Nanobody designs against a DUF1659 protein from Halalkalibacter oceani

The site on this DUF1659 domain-containing protein posed a problem of mixed chemistry. Its helical face was largely nonpolar, but an aspartate and a serine interrupted it, and basic residues lay on the neighboring strands and loop. A binder had to cover the greasy surface without stranding those polar groups. All structures and outcomes here are predictions from a structural model and have not been verified by measurement.

Target sequence, possibly one domain of the protein: MASKNPSTARLSLLLLEENEFGETSIRRSGYPVKIDAEVDALYDISIALSSLSSAPLVDIHLTEESSLA

Starting nanobody (VHH): QVQLQESGGGVVGPGGSLRLACAFSGRTSNLWIAAWFRQTPGEERDFVAAILWSSGYTSYGDFVEGRFTITRDNAKNTVNLQMNFLKPEDTADYYCAARLIDDNYRKDPYWGQGTQVTVSS

The two are predicted to dock like this:
């Protein structure tokens, strides 16, 4: 019988950057997080982290990786 | 309004350790988030670490790779960055930053003046 075993989790903040010519791009700021982190805690730190940047936050992604054995 | 003062920078050999401190003064009861950033000349500031003041929840930049630890001391109104296994690419000016609760009308966070870390190779 196989099982799914969580191994890593990453939080990504997607920030909208604009250069002096008005061209926009997305900068991804990634952070390792604990597998068992609560979603509300992840959201709270994402909002707080984004407040340290002048670039607007456009999205928050949580990526989880698991192994099968 | 809050003031930030960094200390603890210096010169160290590869593999060495340094401990940075950021002292907060003024309206410190309203701290929301404190963080460390670093900057090399000609580059944008890189995120190093952050801590939520109320919960103690921490976050780190990818390049930290478990080598740095951010901690806070509510009694002393300080935040510290323990830096271990330092590499030459860690050479930079290190800045602390903070935002206060109900501070979202400010355009910029509060910043310190910076403290230089040099890892000689």
């Amino acid at each position: 019988m196989a099982s799914k075993n969580p191994s890593t989790a990453r939080l990504s903040l997607l920030l909208l950057e604009e250069n002096e010519f008005g061209e926009t791009s997305i900068r991804r700021s990634g952070y390792p997080v604990k597998i068992d982190a609560e979603v509300d805690a992840l959201y709270d730190i994402s909002i707080a982290l984004s407040s340290l940047s002048s670039a607007p936050l456009v999205d928050i992604h949580l990526t989880e990786e698991s192994s099968l054995a | 309004q809050v003031q930030l003062q960094e200390s603890g920078g210096g010169v160290v050999g590869p593999g060495g350790s340094l401990r940075l401190a950021c002292a907060f003064s003024g309206r410190t009861s309203n701290l929301w988030i404190a963080a460390w950033f670093r900057q090399t000349p000609g580059e944008e500031r890189d995120f190093v670490a952050a801590i939520l003041w109320s919960s103690g929840y921490t976050s780190y930049g990818d390049f930290v790779e478990g080598r740095f630890t951010i901690t806070r001391d509510n009694a002393k109104n300080t935040v510290n960055l323990q830096m271990n296994f330092l590499k030459p690419e860690d050479t930079a000016d290190y800045y602390c930053a903070a935002r206060l609760i109900d501070d979202n009308y400010r355009k910029d966070p509060y910043w310190g003046q910076g403290t230089q870390v040099t890892v000689s190779s």

Numbering runs sequentially along each chain, not by an antibody scheme. Each candidate carried swaps in the binder and was compared with the parent, the best design up to that point. Both chains began with a Leu52, so the two are always distinguished.

Candidate 1. Following L52I+Y57H+P109I, the binder was predicted to bind less tightly than the parent. In CDR2, the binder's Leu52 had rested on target Asp44 and Ile45, and its Tyr57 on target Ala41 and Ile45. Pro109 in CDR3 had met the target's Leu52. The candidate had no reliable pose, so the loss could not be traced to a particular contact or swap.

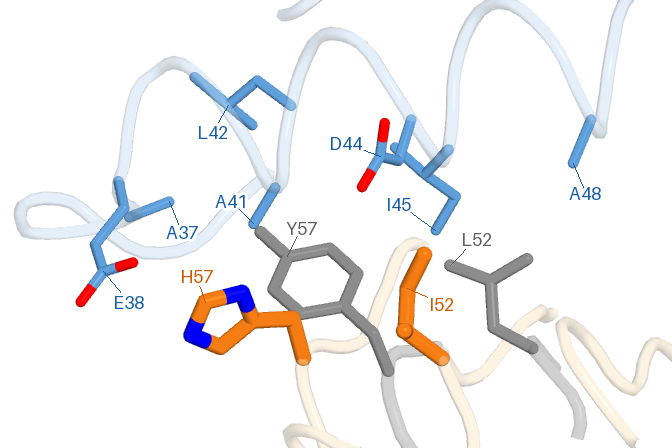
L52I and Y57H near target Ala41, Asp44 and Ile45, with old side chains gray, new ones orange and target residues blue. These views use one predicted model apiece and draw its polar contacts as dashes; a bond that most other predictions lack is treated as absent in the text.

Candidate 2. Against the target, the P109N form performed worse than the parent in the model. No convincing complex emerged. Since the binder's proline had lain against the target's Leu52, a plausible inference was that a polar amide made a poor partner for that leucine, although freeing the CDR3 backbone could also have mattered.

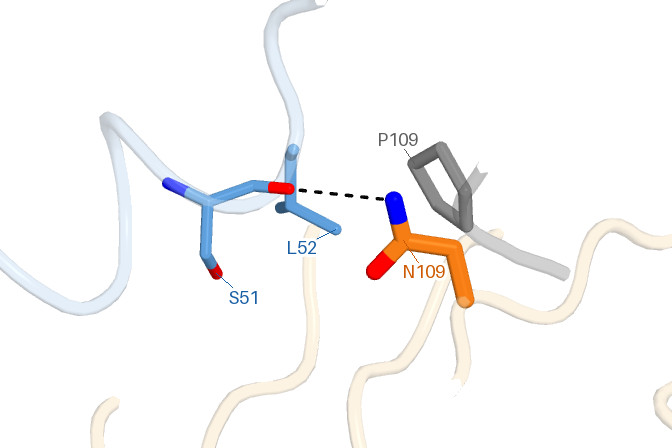
P109N beside target Ser51 and Leu52.

Candidate 3. I33R+L52N+P109L on the binder sent predicted binding down, and no placement could be trusted. Ile33 in CDR1 had sat against target Ala48, Leu49 and Leu52, an unpromising place for a charge. Asparagine also removed the binder's nonpolar cover over target Ile45, while Leu109 added bulk near the target's Leu52. Any of these could have contributed.

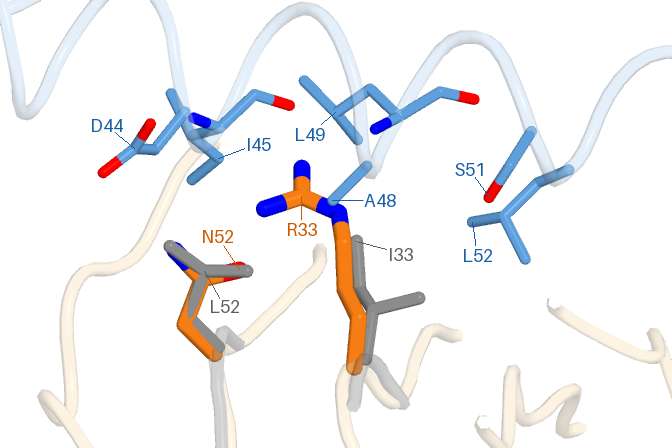
I33R and L52N, laid onto the parent's pose, near target Ile45, Ala48, Leu49 and Leu52.

Candidate 4. Y57F, when placed in the parent, left predicted binding about where it was. The binder's Phe57 kept the tyrosine's contacts with target Ala41 and Ile45 and also reached Ala37 and Leu42. The hydroxyl therefore seemed dispensable, but the wider contact brought no clear benefit, and the starting design remained the parent.

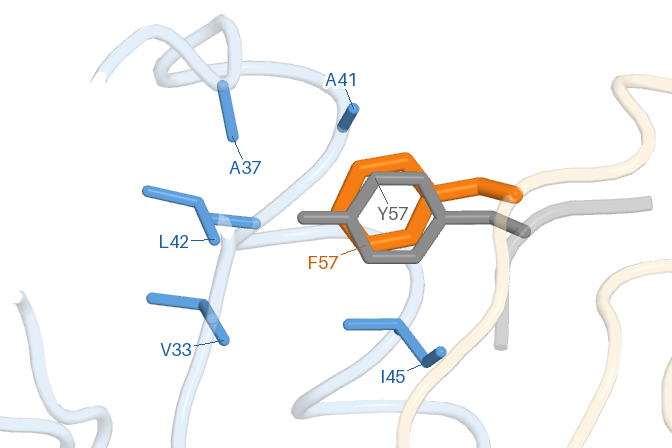
Y57F among target Ala37, Ala41, Leu42 and Ile45.

Candidate 5. In silico, the affinity of L52Q+Y57F+A98S declined relative to the parent, and its pose was uncertain. Y57F had been neutral alone, which pointed toward the other swaps. Both added polarity near nonpolar surface: Gln52 where the binder had covered target Ile45, and Ser98 in CDR3 where alanine had grazed the target's Leu52. Their effects could not be separated.

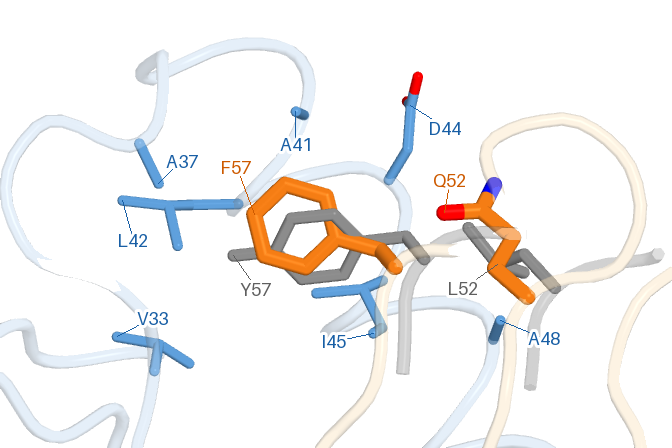
Y57F and L52Q near target Ala41, Leu42, Asp44 and Ile45.

Candidate 6. According to the prediction, I33L+Y57L+R99S bound better than the parent, which it replaced. The binder's Leu33 added target Ile45 to the isoleucine's contacts, and its Leu57 extended beyond target Ala41 and Ile45 to Lys34 and Leu42. In CDR3, Arg99 had leaned on target Ser51 and Leu52 and hydrogen-bonded to the Ser51 backbone; Ser99 made a hydrogen bond to Ser51 with far less bulk.

Elsewhere, binder Ser59 gained a hydrogen bond to the backbone of target Pro32, while binder Trp32 left target Ser51 and binder Phe47 left target Leu49. The interface appeared to have reseated, and no single swap could take the credit.

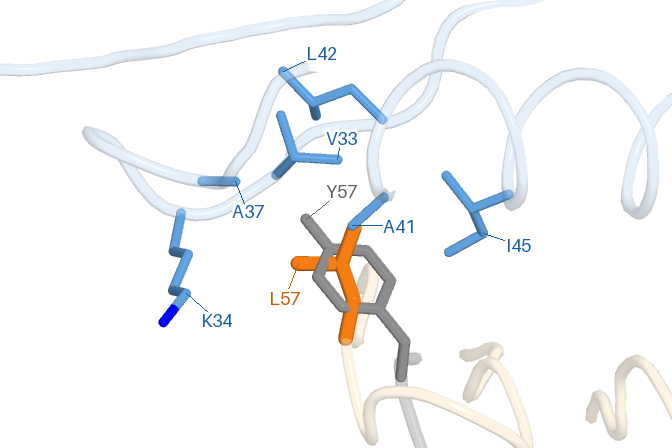
Y57L among target Lys34, Ala41, Leu42 and Ile45.

Candidate 7. Following I101R, the binder was expected to hold the target more tightly. Ile101 in CDR3 had made no lasting contact, whereas the arginine formed a salt bridge with target Asp44. Pairing the charge on this largely nonpolar helix was the likely source of the gain, and the swap was carried forward.

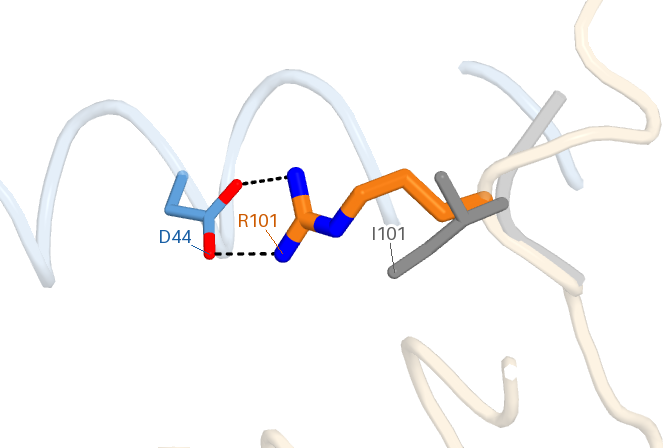
I101R and target Asp44.

Candidate 8. Against the target, the L33S+L57V+A97I form was computed to perform far worse than the parent, with no dependable pose. Serine removed most of the binder side chain that had covered target Ile45, Ala48, Leu49 and Leu52. Valine shortened the one spanning the patch from target Lys34 to Ile45. Ile97 enlarged a CDR3 residue that had only brushed the target's Leu52. Lost packing and crowding were both possible causes.

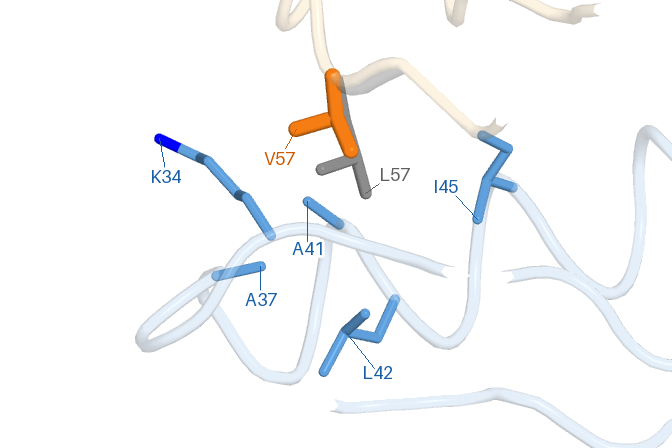
L57V, laid onto the parent's pose, near target Lys34, Ala41, Leu42 and Ile45.

Candidate 9. L52Y+L57I+S99V on the binder took predicted binding sharply down, and the model could not settle on a complex. Tyr52 brought a large ring to the binder's contact with target Asp44 and Ile45. Ile57 moved the side-chain branch closer to the backbone, and Val99 lacked the hydroxyl that serine had offered target Ser51. Which mattered most remained unresolved.

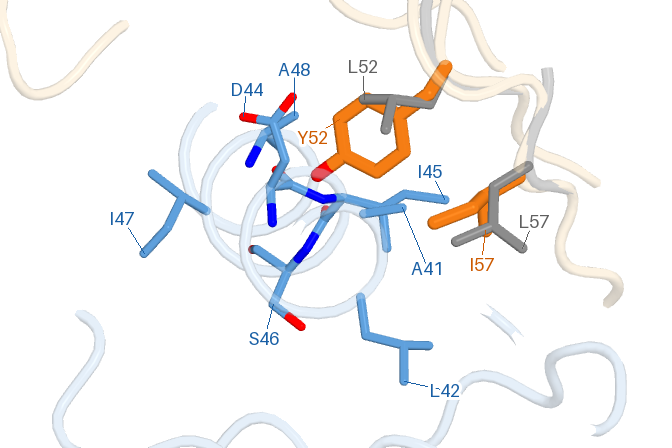
L57I and L52Y, laid onto the parent's pose, near target Ala41, Leu42, Asp44 and Ile45.

Candidate 10. S54R+D108A+P109A, when placed in the parent, shifted predicted binding favorably, and all three swaps were kept. In CDR2, Ser54 had grazed target Asp44, but Arg54 found no steady partner. Binder position 108 had none before or after. Ala109 preserved the proline's contact with the target's Leu52, which binder Ala97 now joined and binder Leu33 left.

These contacts did not readily explain the gain. A more positive binder may have suited target Asp44 at a distance, or CDR3 may have relaxed. Alanine's acceptability at least suggested that position 109 did not require proline's ring.

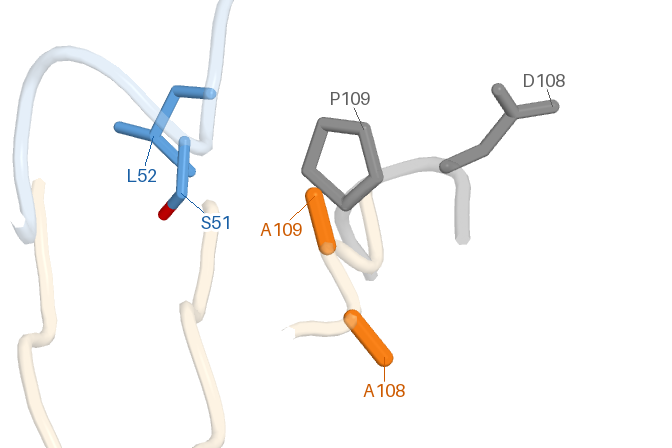
P109A and D108A, shown with target Ser51 and Leu52.

Candidate 11. In silico, the affinity of S99K fell steeply relative to the parent. The binder's lysine lay against target Ser51 and Leu52, much as the original arginine had, but made no hydrogen bond to Ser51. Binder Ala97 and Ala109 both lost the target's Leu52. New contacts from binder Leu33 to that leucine, and from the binder's Leu52 to target Ala41, did not compensate. The long side chain probably displaced its CDR3 neighbors as well as forfeiting the bond.

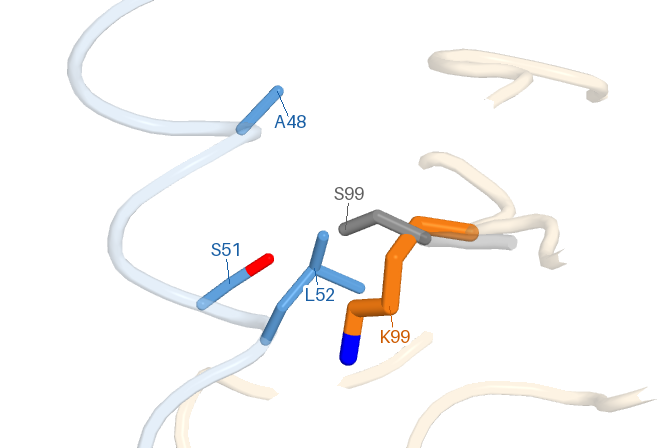
S99K near target Ala48, Ser51 and Leu52.

Candidate 12. According to the prediction, L33I+L57F+R101A bound far worse than the parent. The binder's Ala101 could not form the salt bridge with target Asp44. Its Ile33 traded target Ile45 for Leu52, and its Phe57 gained target Ala37 but lost Lys34 and Leu42.

Binder Trp32 also lost a hydrogen bond it had acquired to target Asp44, and binder Ala97 left the target's Leu52, although Phe47 regained target Leu49. Given candidate 7, the missing salt bridge probably contributed, but its share was not isolated.

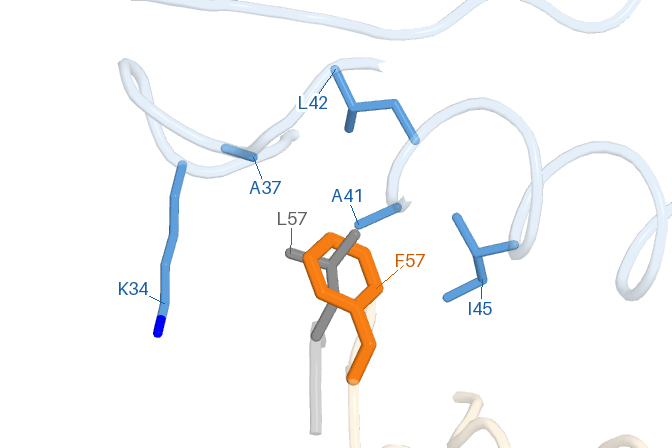
L57F among target Lys34, Ala37, Ala41, Leu42 and Ile45.

Candidate 13. Following W32Y+L57R+R101H, the binder was predicted to bind much less tightly, and no credible pose remained. Trp32 in CDR1 had covered target Asp44, Ile47 and Ala48 and hydrogen-bonded to the aspartate. Tyrosine offered a smaller ring, and the shorter, mostly neutral His101 was a poor substitute in a salt bridge. Binder Arg57 put a positive charge on a nonpolar patch beside target Lys34. Each was a plausible liability.

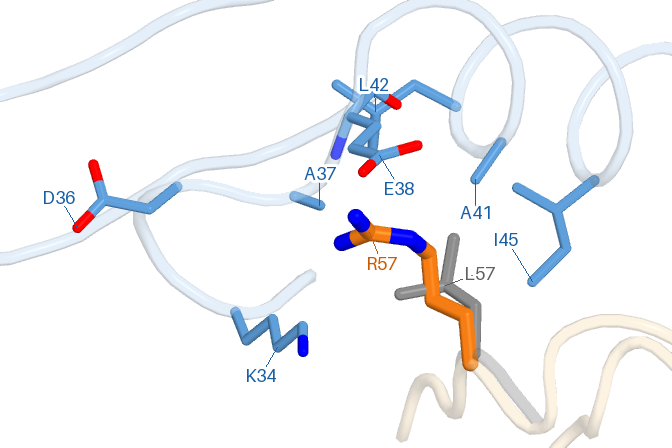
L57R, laid onto the parent's pose, near target Lys34, Ala41, Leu42 and Ile45.

Candidate 14. Against the target, the L57V form performed far worse than the parent in the model. The binder's valine retained target Ala41 but lost Lys34, Leu42 and Ile45, and binder Trp32 lost its hydrogen bond to target Asp44. Being nonpolar was apparently not enough at position 57: the side chain also needed the reach that leucine and the aromatic rings had provided.

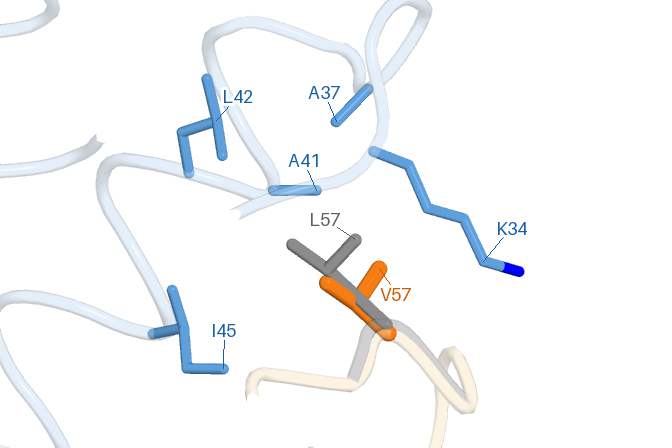
L57V, shown with target Lys34, Ala41, Leu42 and Ile45.

Candidate 15. S55D on the binder moved predicted binding up, and this candidate became the parent. Ser55 in CDR2 had no steady contact, and the aspartate only brushed target Ala41, so the benefit was probably indirect. The binder's Leu52 gained target Ala41, its Leu57 gained Ala37, and its Ser99 gained Ala48, consistent with a closer fit. Binder Trp32 lost its hydrogen bond to target Asp44 here too, suggesting that this bond was expendable.

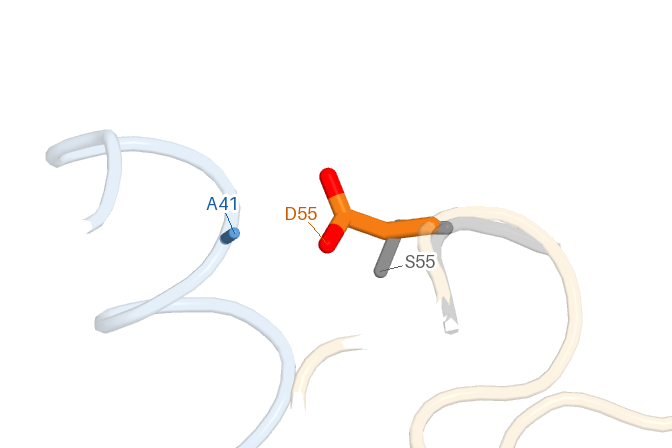
S55D beside target Ala41.

Candidate 16. L33I+L52N+S99H, when placed in the parent, shifted predicted binding very unfavorably. The binder adopted a different pose. Its Ile33 moved from target Ile45 and Leu49 to Asp44 and Ile47, keeping Ala48. Its Asn52 hydrogen-bonded to target Asp44 but gave up Ala41 and Ile45. Its His99 bonded to target Ser51 and the Ile47 backbone. The added hydrogen bonds apparently could not repay the lost nonpolar packing, though no swap was individually to blame.

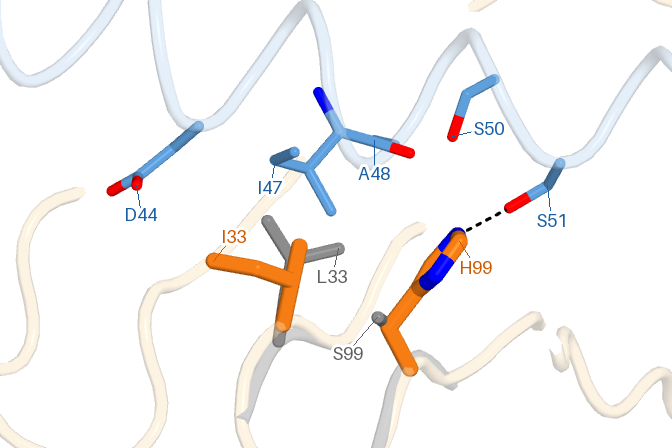
L33I and S99H near target Asp44, Ile47, Ala48 and Ser51, with the old binder laid onto the new pose.

The best design overall was candidate 15, which carried I33L+S54R+S55D+Y57L+R99S+I101R+D108A+P109A. It was predicted to bind far better than the start, and its interface was modelled with confidence.

Final sequence: QVQLQESGGGVVGPGGSLRLACAFSGRTSNLWLAAWFRQTPGEERDFVAAILWRDGLTSYGDFVEGRFTITRDNAKNTVNLQMNFLKPEDTADYYCAASLRDDNYRKAAYWGQGTQVTVSS

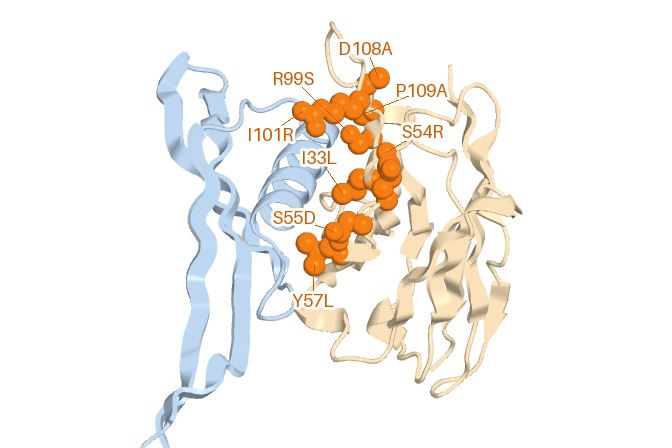
The whole final complex, with the target pale blue, the binder pale orange and side chains that differ from the start as orange spheres.

The predictions favored an aliphatic core on the binder: Leu33 over target Ile45, Ala48 and Leu49, the binder's Leu52 over target Ala41, Asp44 and Ile45, and Leu57 across the patch from target Lys34 to Ile45. Binder Trp32 covered target Ile47 and Ala48, while framework Phe37 and the small Ala97 and Ala109 surrounded the target's Leu52.

Favored polar groups were a small Ser99 bonded to target Ser51, a long, positive Arg101 paired with target Asp44, and Asp55 at the rim. Binder Ser59 met the backbone of target Pro32, Asp62 paired with target Arg10, Phe47 rested on target Tyr31 and Lys107 on target Ser51, though none of these four was varied.

The clearest things to avoid in the binder, each a predicted loss on its own, were valine at 57, lysine at 99 and asparagine at 109. Polar residues at 33 and any replacement of the binder's Leu52 also fared badly, but were only tested in combination. Overall, the model preferred nonpolar side chains long enough to cover the helix, small ones around target Ser51 and Leu52 at binder positions 97, 99 and 109, and a positive partner for target Asp44.